Fitting a three-helix minibinder to a MaoC-like protein

Our starting design is a minibinder of 82 residues, with three helices that all rest against its target, a MaoC-like domain-containing protein from Labrys. Every structure here is predicted, and every binding outcome is inferred from those models, with nothing measured.

The target sequence: MSAVMPPLVIGPIGPATVEAFARASGDTNPLHVSAAIARTIGLQAAPVHGMLLVAYLHEAVRRFLPEATVAGLSTRFMAPVPVGASVEISGRTVKRHEDGGPAVLRLFVKTGNGVLACMAEATLSRAMEDGS

The starting binder: DIEEAFVETLDDSPGMLLGIFLIQMAMNLFLLNYAIRQLRKAKGDRKLRRKIRKVIRLILRAMRDNVRFYKRQKRRARRRNQ

Predicted structure:
Amino acid sequence: MSAVMPPLVIGPIGPATVEAFARASGDTNPLHVSAAIARTIGLQAAPVHGMLLVAYLHEAVRRFLPEATVAGLSTRFMAPVPVGASVEISGRTVKRHEDGGPAVLRLFVKTGNGVLACMAEATLSRAMEDGS
Amino acid sequence: DIEEAFVETLDDSPGMLLGIFLIQMAMNLFLLNYAIRQLRKAKGDRKLRRKIRKVIRLILRAMRDNVRFYKRQKRRARRRNQ
């Protein structure tokens, strides 16, 4: 099993996607949907919700390791991802279980200019018997 | 589908519930820092400071809503495990 997660490009993350996520998550803070409100605090565009980025991170892990269960996910936000941008999600295994299966992934979310927007660590449950 | 992805994130693991809450709080704290920096830069501009304070209130309300959501989901998880 490769230690390196192939990059996954997601987006552009458009206003309709962000509005749908706001409804689904219950996070209706207009900062995420209004560029004018975002500019009030020095952002050039509305920032994508952190949990929407986490949803994409979770999806990327599931594609890379479909047999694994994500037991936990921690994140550090370093720059906003503007509504309308695409992101590239990449990562690598940084710790393994006794059986050699991935235990911790370090993950990165970058915008199209290579700006690191988010770092994350995914903790993975040990695979069940027979390696399945 | 973003709605299904979010629900799946909540249901995959009990540990994900706490992780989700901490992630939501981290994003709101990140945004609050942006707003506080703008408030400092706007000393002497009463109209702009008033607008920034409104945005700060929106962020603080989002943080409160994060806590309420987490408490509700934690109660639901407890009932499913009984």

On the binder's first helix, Ile2 and Phe6 cover a patch around the target's Phe21. On the second, Ile20, Ile23 and Gln24 gather around the target's Met51, while Ala26, Met27 and Phe30 meet its Phe77. The third helix lays Val55, Leu58 and Ile59 across the target's Ile37, Pro30 and Leu31. Each round makes substitutions in the best design so far, which we call the baseline.

We begin with Ser13Gly, and predicted affinity stays about the same. This loop serine only grazes the target's Val70 and Ala71, so little is lost when glycine makes no lasting contact. We keep the baseline, as we do whenever a round brings no gain.

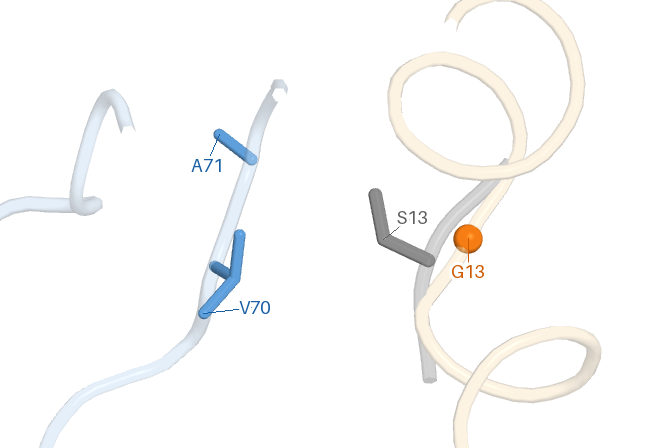
Ser13Gly beside the target's Val70 and Ala71, with the old side chain in gray, the new in orange and target residues in blue. In every panel, a dashed line is a polar contact in that particular model; the text goes by what most predictions agree on, which may be fewer bonds.

Next comes Phe6Val/Leu58Asn, and the calculation has no clear preference. Valine keeps the target's Phe21 but lets go of Ser25 and Met51, and asparagine only brushes its Pro30. New contacts elsewhere, including binder Thr9 against target His58, may compensate.

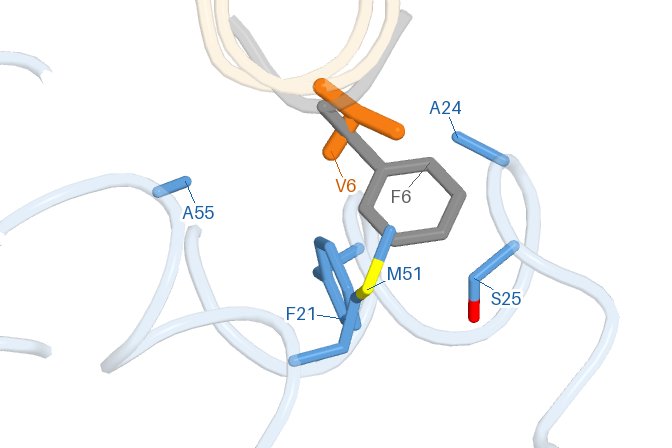
Phe6Val with the target's Phe21, Ser25 and Met51.

Phe69Trp also leaves predicted binding essentially unchanged. From this spot on the third helix, either ring merely skims the target's Ser25, so the extra bulk finds little to hold.

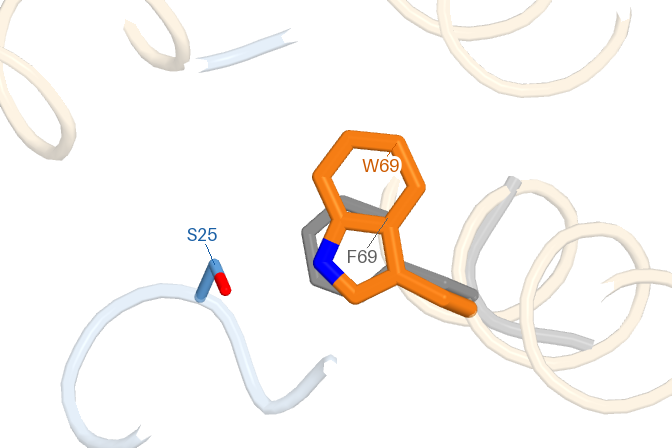
Phe69Trp near the target's Ser25.

With Leu58Gln/Ile59Arg, the design is predicted to bind more weakly. The original side chains sit against the target's Pro30 and Leu31, whereas their polar replacements make only glancing contact around its Asn29. Lost hydrophobic packing is the likely cost.

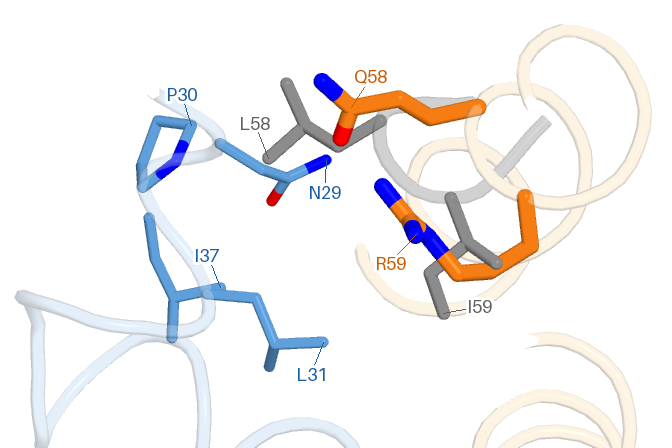
Leu58Gln/Ile59Arg with the target's Asn29, Pro30 and Leu31.

At the same positions, Leu58Trp/Ile59Tyr is disfavored by the calculation. The rings retain the target's Pro30 and Leu31, and tryptophan reaches its Ile37, but binder Val55 loses that same Ile37. Perhaps the larger groups disturb how the third helix sits.

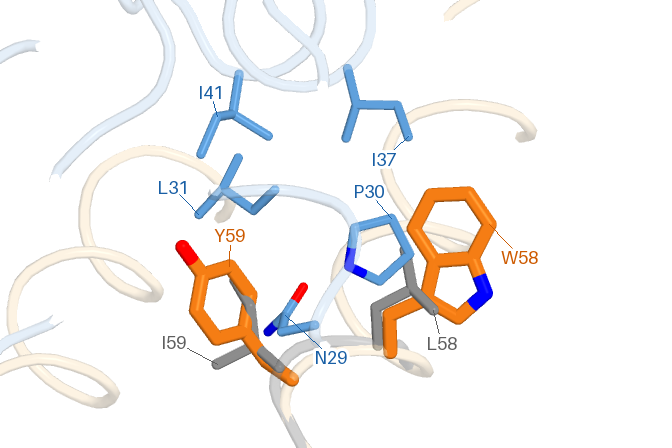
Leu58Trp/Ile59Tyr with the target's Pro30, Leu31 and Ile37.

Now we try Met27Trp, and predicted affinity increases greatly. Methionine, midway along the second helix, touches the target's Gly50 and Phe77. Tryptophan keeps both, extends to the target's Pro47 and His49, and forms a hydrogen bond with its His32. An indole offers a broad nonpolar face together with an NH donor, which appears to suit this partly polar site. This design becomes the baseline.

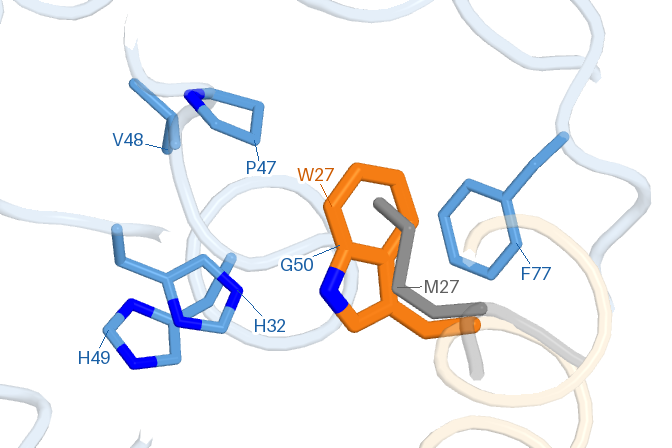
Met27Trp among the target's His32, Pro47, His49, Gly50 and Phe77.

On adding Glu4Lys/Asn66Arg, the modelled interface improves. Position 4 has no stable contact before or after. On the third helix, however, arginine reaches the backbone of the target's Ser25 and Gly26, making hydrogen bonds that the shorter asparagine lacks. That is the probable source of the gain, though neither substitution is tested alone. Both join the baseline.

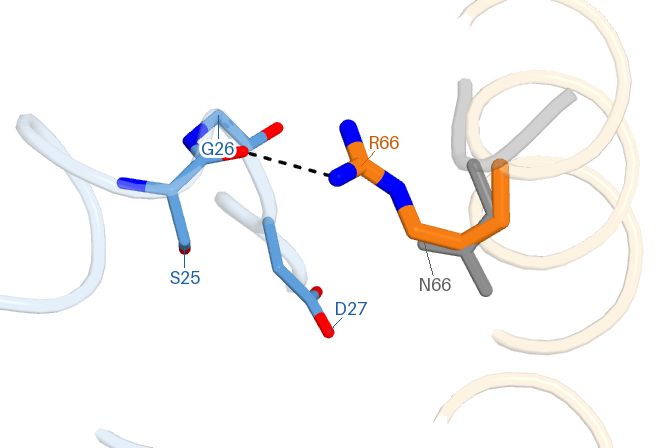
Asn66Arg beside the target's Ser25, Gly26 and Asp27.

Ala62Gly/Arg66His makes predicted affinity decrease sharply. Histidine loses those backbone hydrogen bonds, and binder Trp27 loses its bond to target His32. Position 62 hardly meets the target either way, but glycine there may loosen the helix, so both substitutions could contribute.

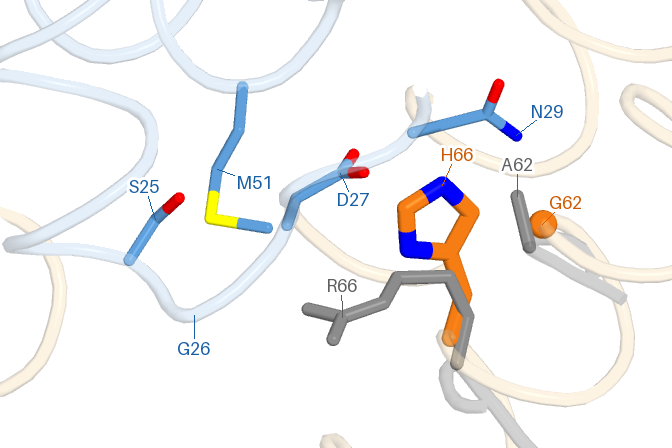
Ala62Gly/Arg66His with the target's Ser25, Gly26, Asp27 and Asn29.

Ala5Gly/Gln38Arg comes out about level with the baseline in the calculation. Neither residue at position 5 holds on to the target. On the second helix, Arg38 keeps the target's Ile41 but drops Gly42, with no new salt bridge to show for its charge.

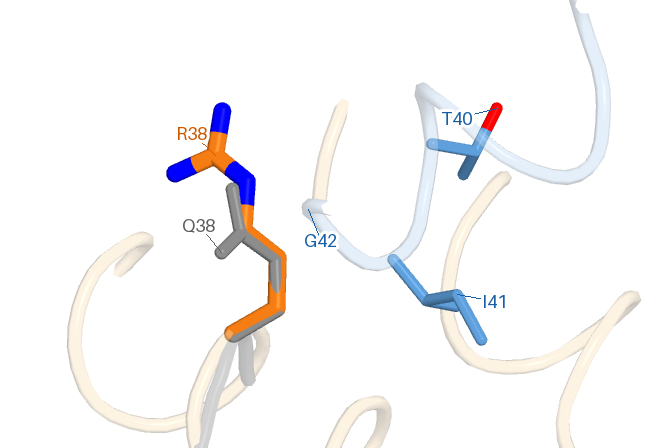
Gln38Arg near the target's Thr40, Ile41 and Gly42.

For Thr9Ile/Phe30Tyr, predicted affinity holds steady. Isoleucine gives up threonine's hydrogen bond to the target's His58, stays against that residue and adds its Met51 and Ala55, possibly an even trade. Tyrosine covers the same target stretch as phenylalanine, Phe77 through Pro80, suggesting that either ring serves.

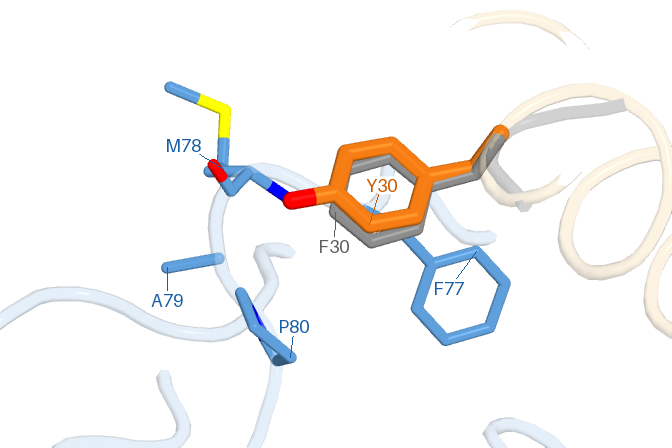
Phe30Tyr with the target's Phe77, Met78, Ala79 and Pro80.

Gln38His is neither favored nor disfavored by the calculation. Histidine rests on the target's Ile41 and Gly42 just as glutamine does.

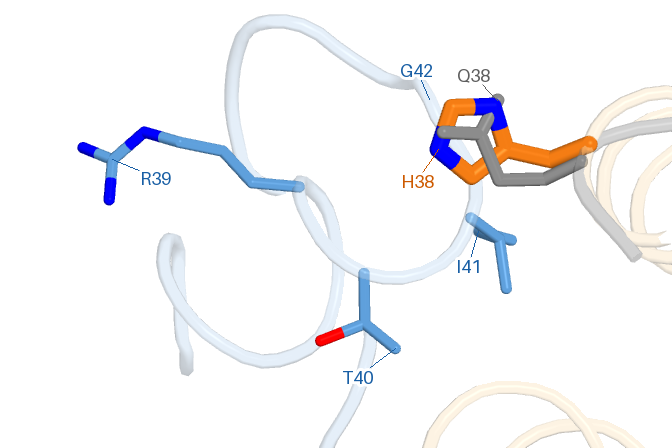
Gln38His beside the target's Ile41 and Gly42.

Turning to Gln24Asp, we find no appreciable change in predicted binding. Aspartate preserves the second helix's contact with the target's Met51, but brings a negative charge close to its Asp27, and binder Arg66 loses its bond to target Gly26. We might expect a penalty, and the contacts do not explain its absence.

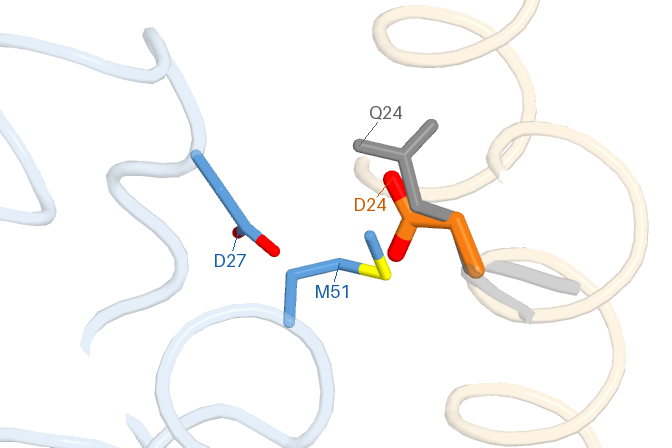
Gln24Asp with the target's Asp27 and Met51.

With Gly15Trp/Met16Val, the modelled interface deteriorates. Near the start of the second helix, methionine lies along the target's Val70 through Leu73. The shorter valine loses that whole stretch, and tryptophan at 15 finds no lasting partner. Reduced reach at 16 is a plausible cause, although replacing the glycine could also matter.

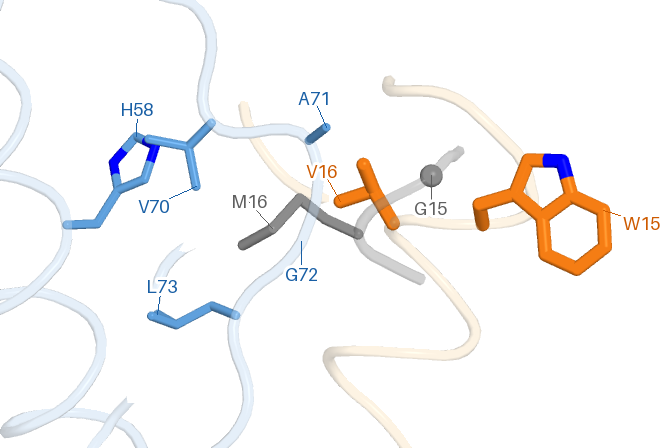
Gly15Trp/Met16Val near the target's Val70, Ala71, Gly72 and Leu73.

The Phe30Glu/Tyr34Arg variant is predicted to bind far more weakly. Arginine still meets the target's Leu43, as tyrosine does. Glutamate, though, abandons nearly all the packing along the target's Phe77 through Pro80, and binder Trp27 loses its hydrogen bond to target His32. A carboxylate is probably a poor replacement for a ring on so nonpolar a surface.

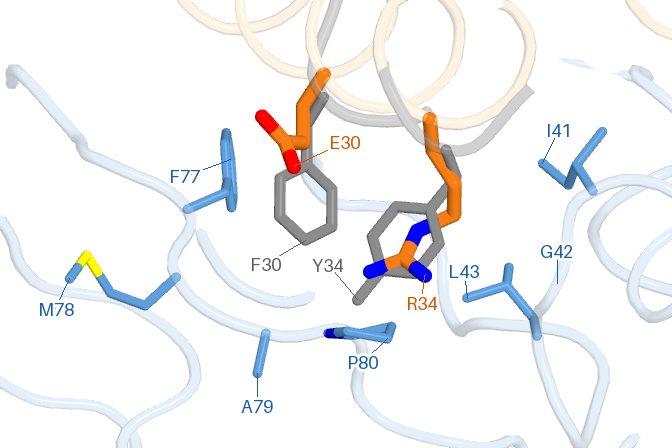
Phe30Glu/Tyr34Arg with the target's Leu43 and Phe77 through Pro80.

Predicted affinity decreases with Ile59Pro. Proline still touches the target's Leu31, although the binder's own Leu31 loses contact with that residue. Lacking a backbone NH, proline may distort the third helix and shift its neighbors.

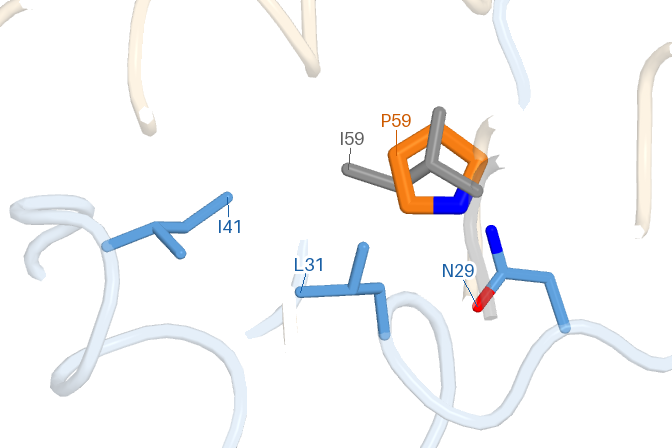
Ile59Pro with the target's Asn29, Leu31 and Ile41.

Gln38Ser makes little difference to the modelled interface. Serine loses the target's Gly42, but stays against Ile41 and hydrogen bonds to its backbone. Evidently a new hydrogen bond need not bring a net gain.

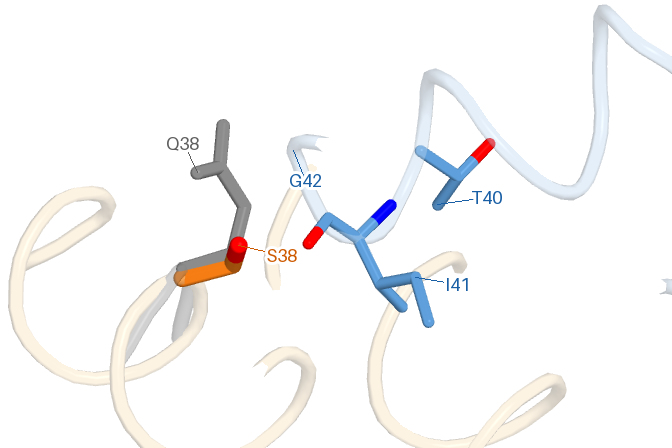
Gln38Ser beside the target's Thr40, Ile41 and Gly42.

Met16Trp/Ala26Ser is predicted to bind about as tightly as the baseline. Tryptophan keeps the target's Val70 and Leu73, exchanges Ala71 and Gly72 for His58, and bonds to the Val70 backbone. Serine, like alanine, touches the target's Phe77. Position 16 seems able to accept another large side chain.

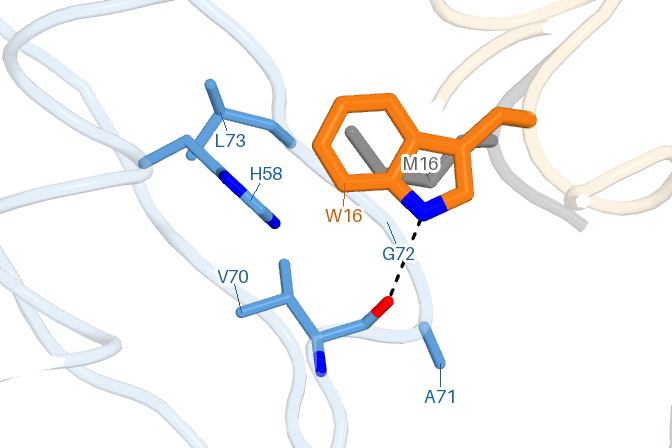
Met16Trp with the target's His58, Val70 and Leu73.

With Glu8Arg/Thr9Leu, the design is predicted to bind more tightly. On the first helix, Glu8 has no steady partner, whereas arginine forms a salt bridge with the target's Glu59. Leucine loses threonine's hydrogen bond to the target's His58 but nestles against Val54, Ala55 and His58. Charge pairing and hydrophobic packing may both help, and we cannot separate their shares. Both substitutions are kept.

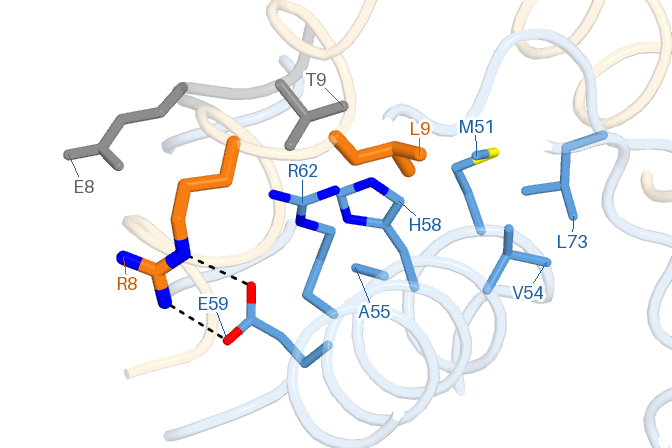
Glu8Arg/Thr9Leu with the target's Val54, Ala55, His58 and Glu59.

That gives us the best design overall, Glu4Lys/Glu8Arg/Thr9Leu/Met27Trp/Asn66Arg. Its interface is modelled with confidence, and it is predicted to bind far more tightly than the starting design.

The final sequence: DIEKAFVRLLDDSPGMLLGIFLIQMAWNLFLLNYAIRQLRKAKGDRKLRRKIRKVIRLILRAMRDRVRFYKRQKRRARRRNQ

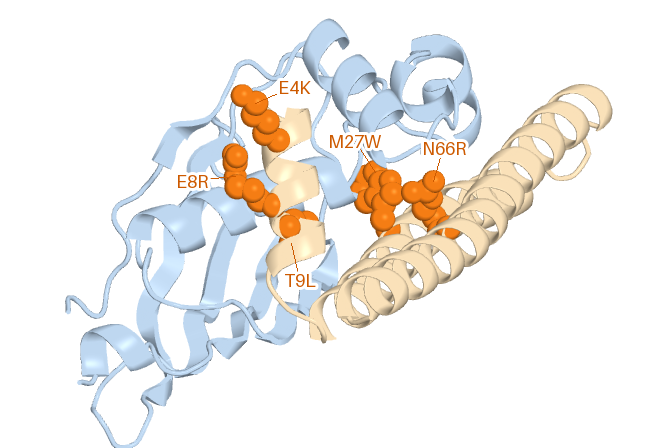
The final complex, with the target in pale blue, the binder in pale orange and side chains that differ from the start as orange spheres.

So what does this target want from a binder? Most clearly, the predictions favor tryptophan at binder position 27, spanning the target's Pro47, His49, Gly50 and Phe77 while bonding to His32. From paired substitutions, we infer that they also favor an aromatic ring at 30 and a side chain at 16 long enough to reach the target's Val70. On the flanking helices, they favor Arg66 against the target backbone at Ser25 and Gly26, Arg8 with Leu9 beside the target's His58 and Glu59, and keeping Ile59 against its Leu31. Binder position 38 accepts several polar side chains with little predicted effect.

The changes to avoid, as far as these calculations can tell us, are those that put charge on the hydrophobic contacts at binder positions 30 and 59, shorten the reach of 16 or 66, crowd both 58 and 59 with rings, or introduce proline or glycine into the third helix.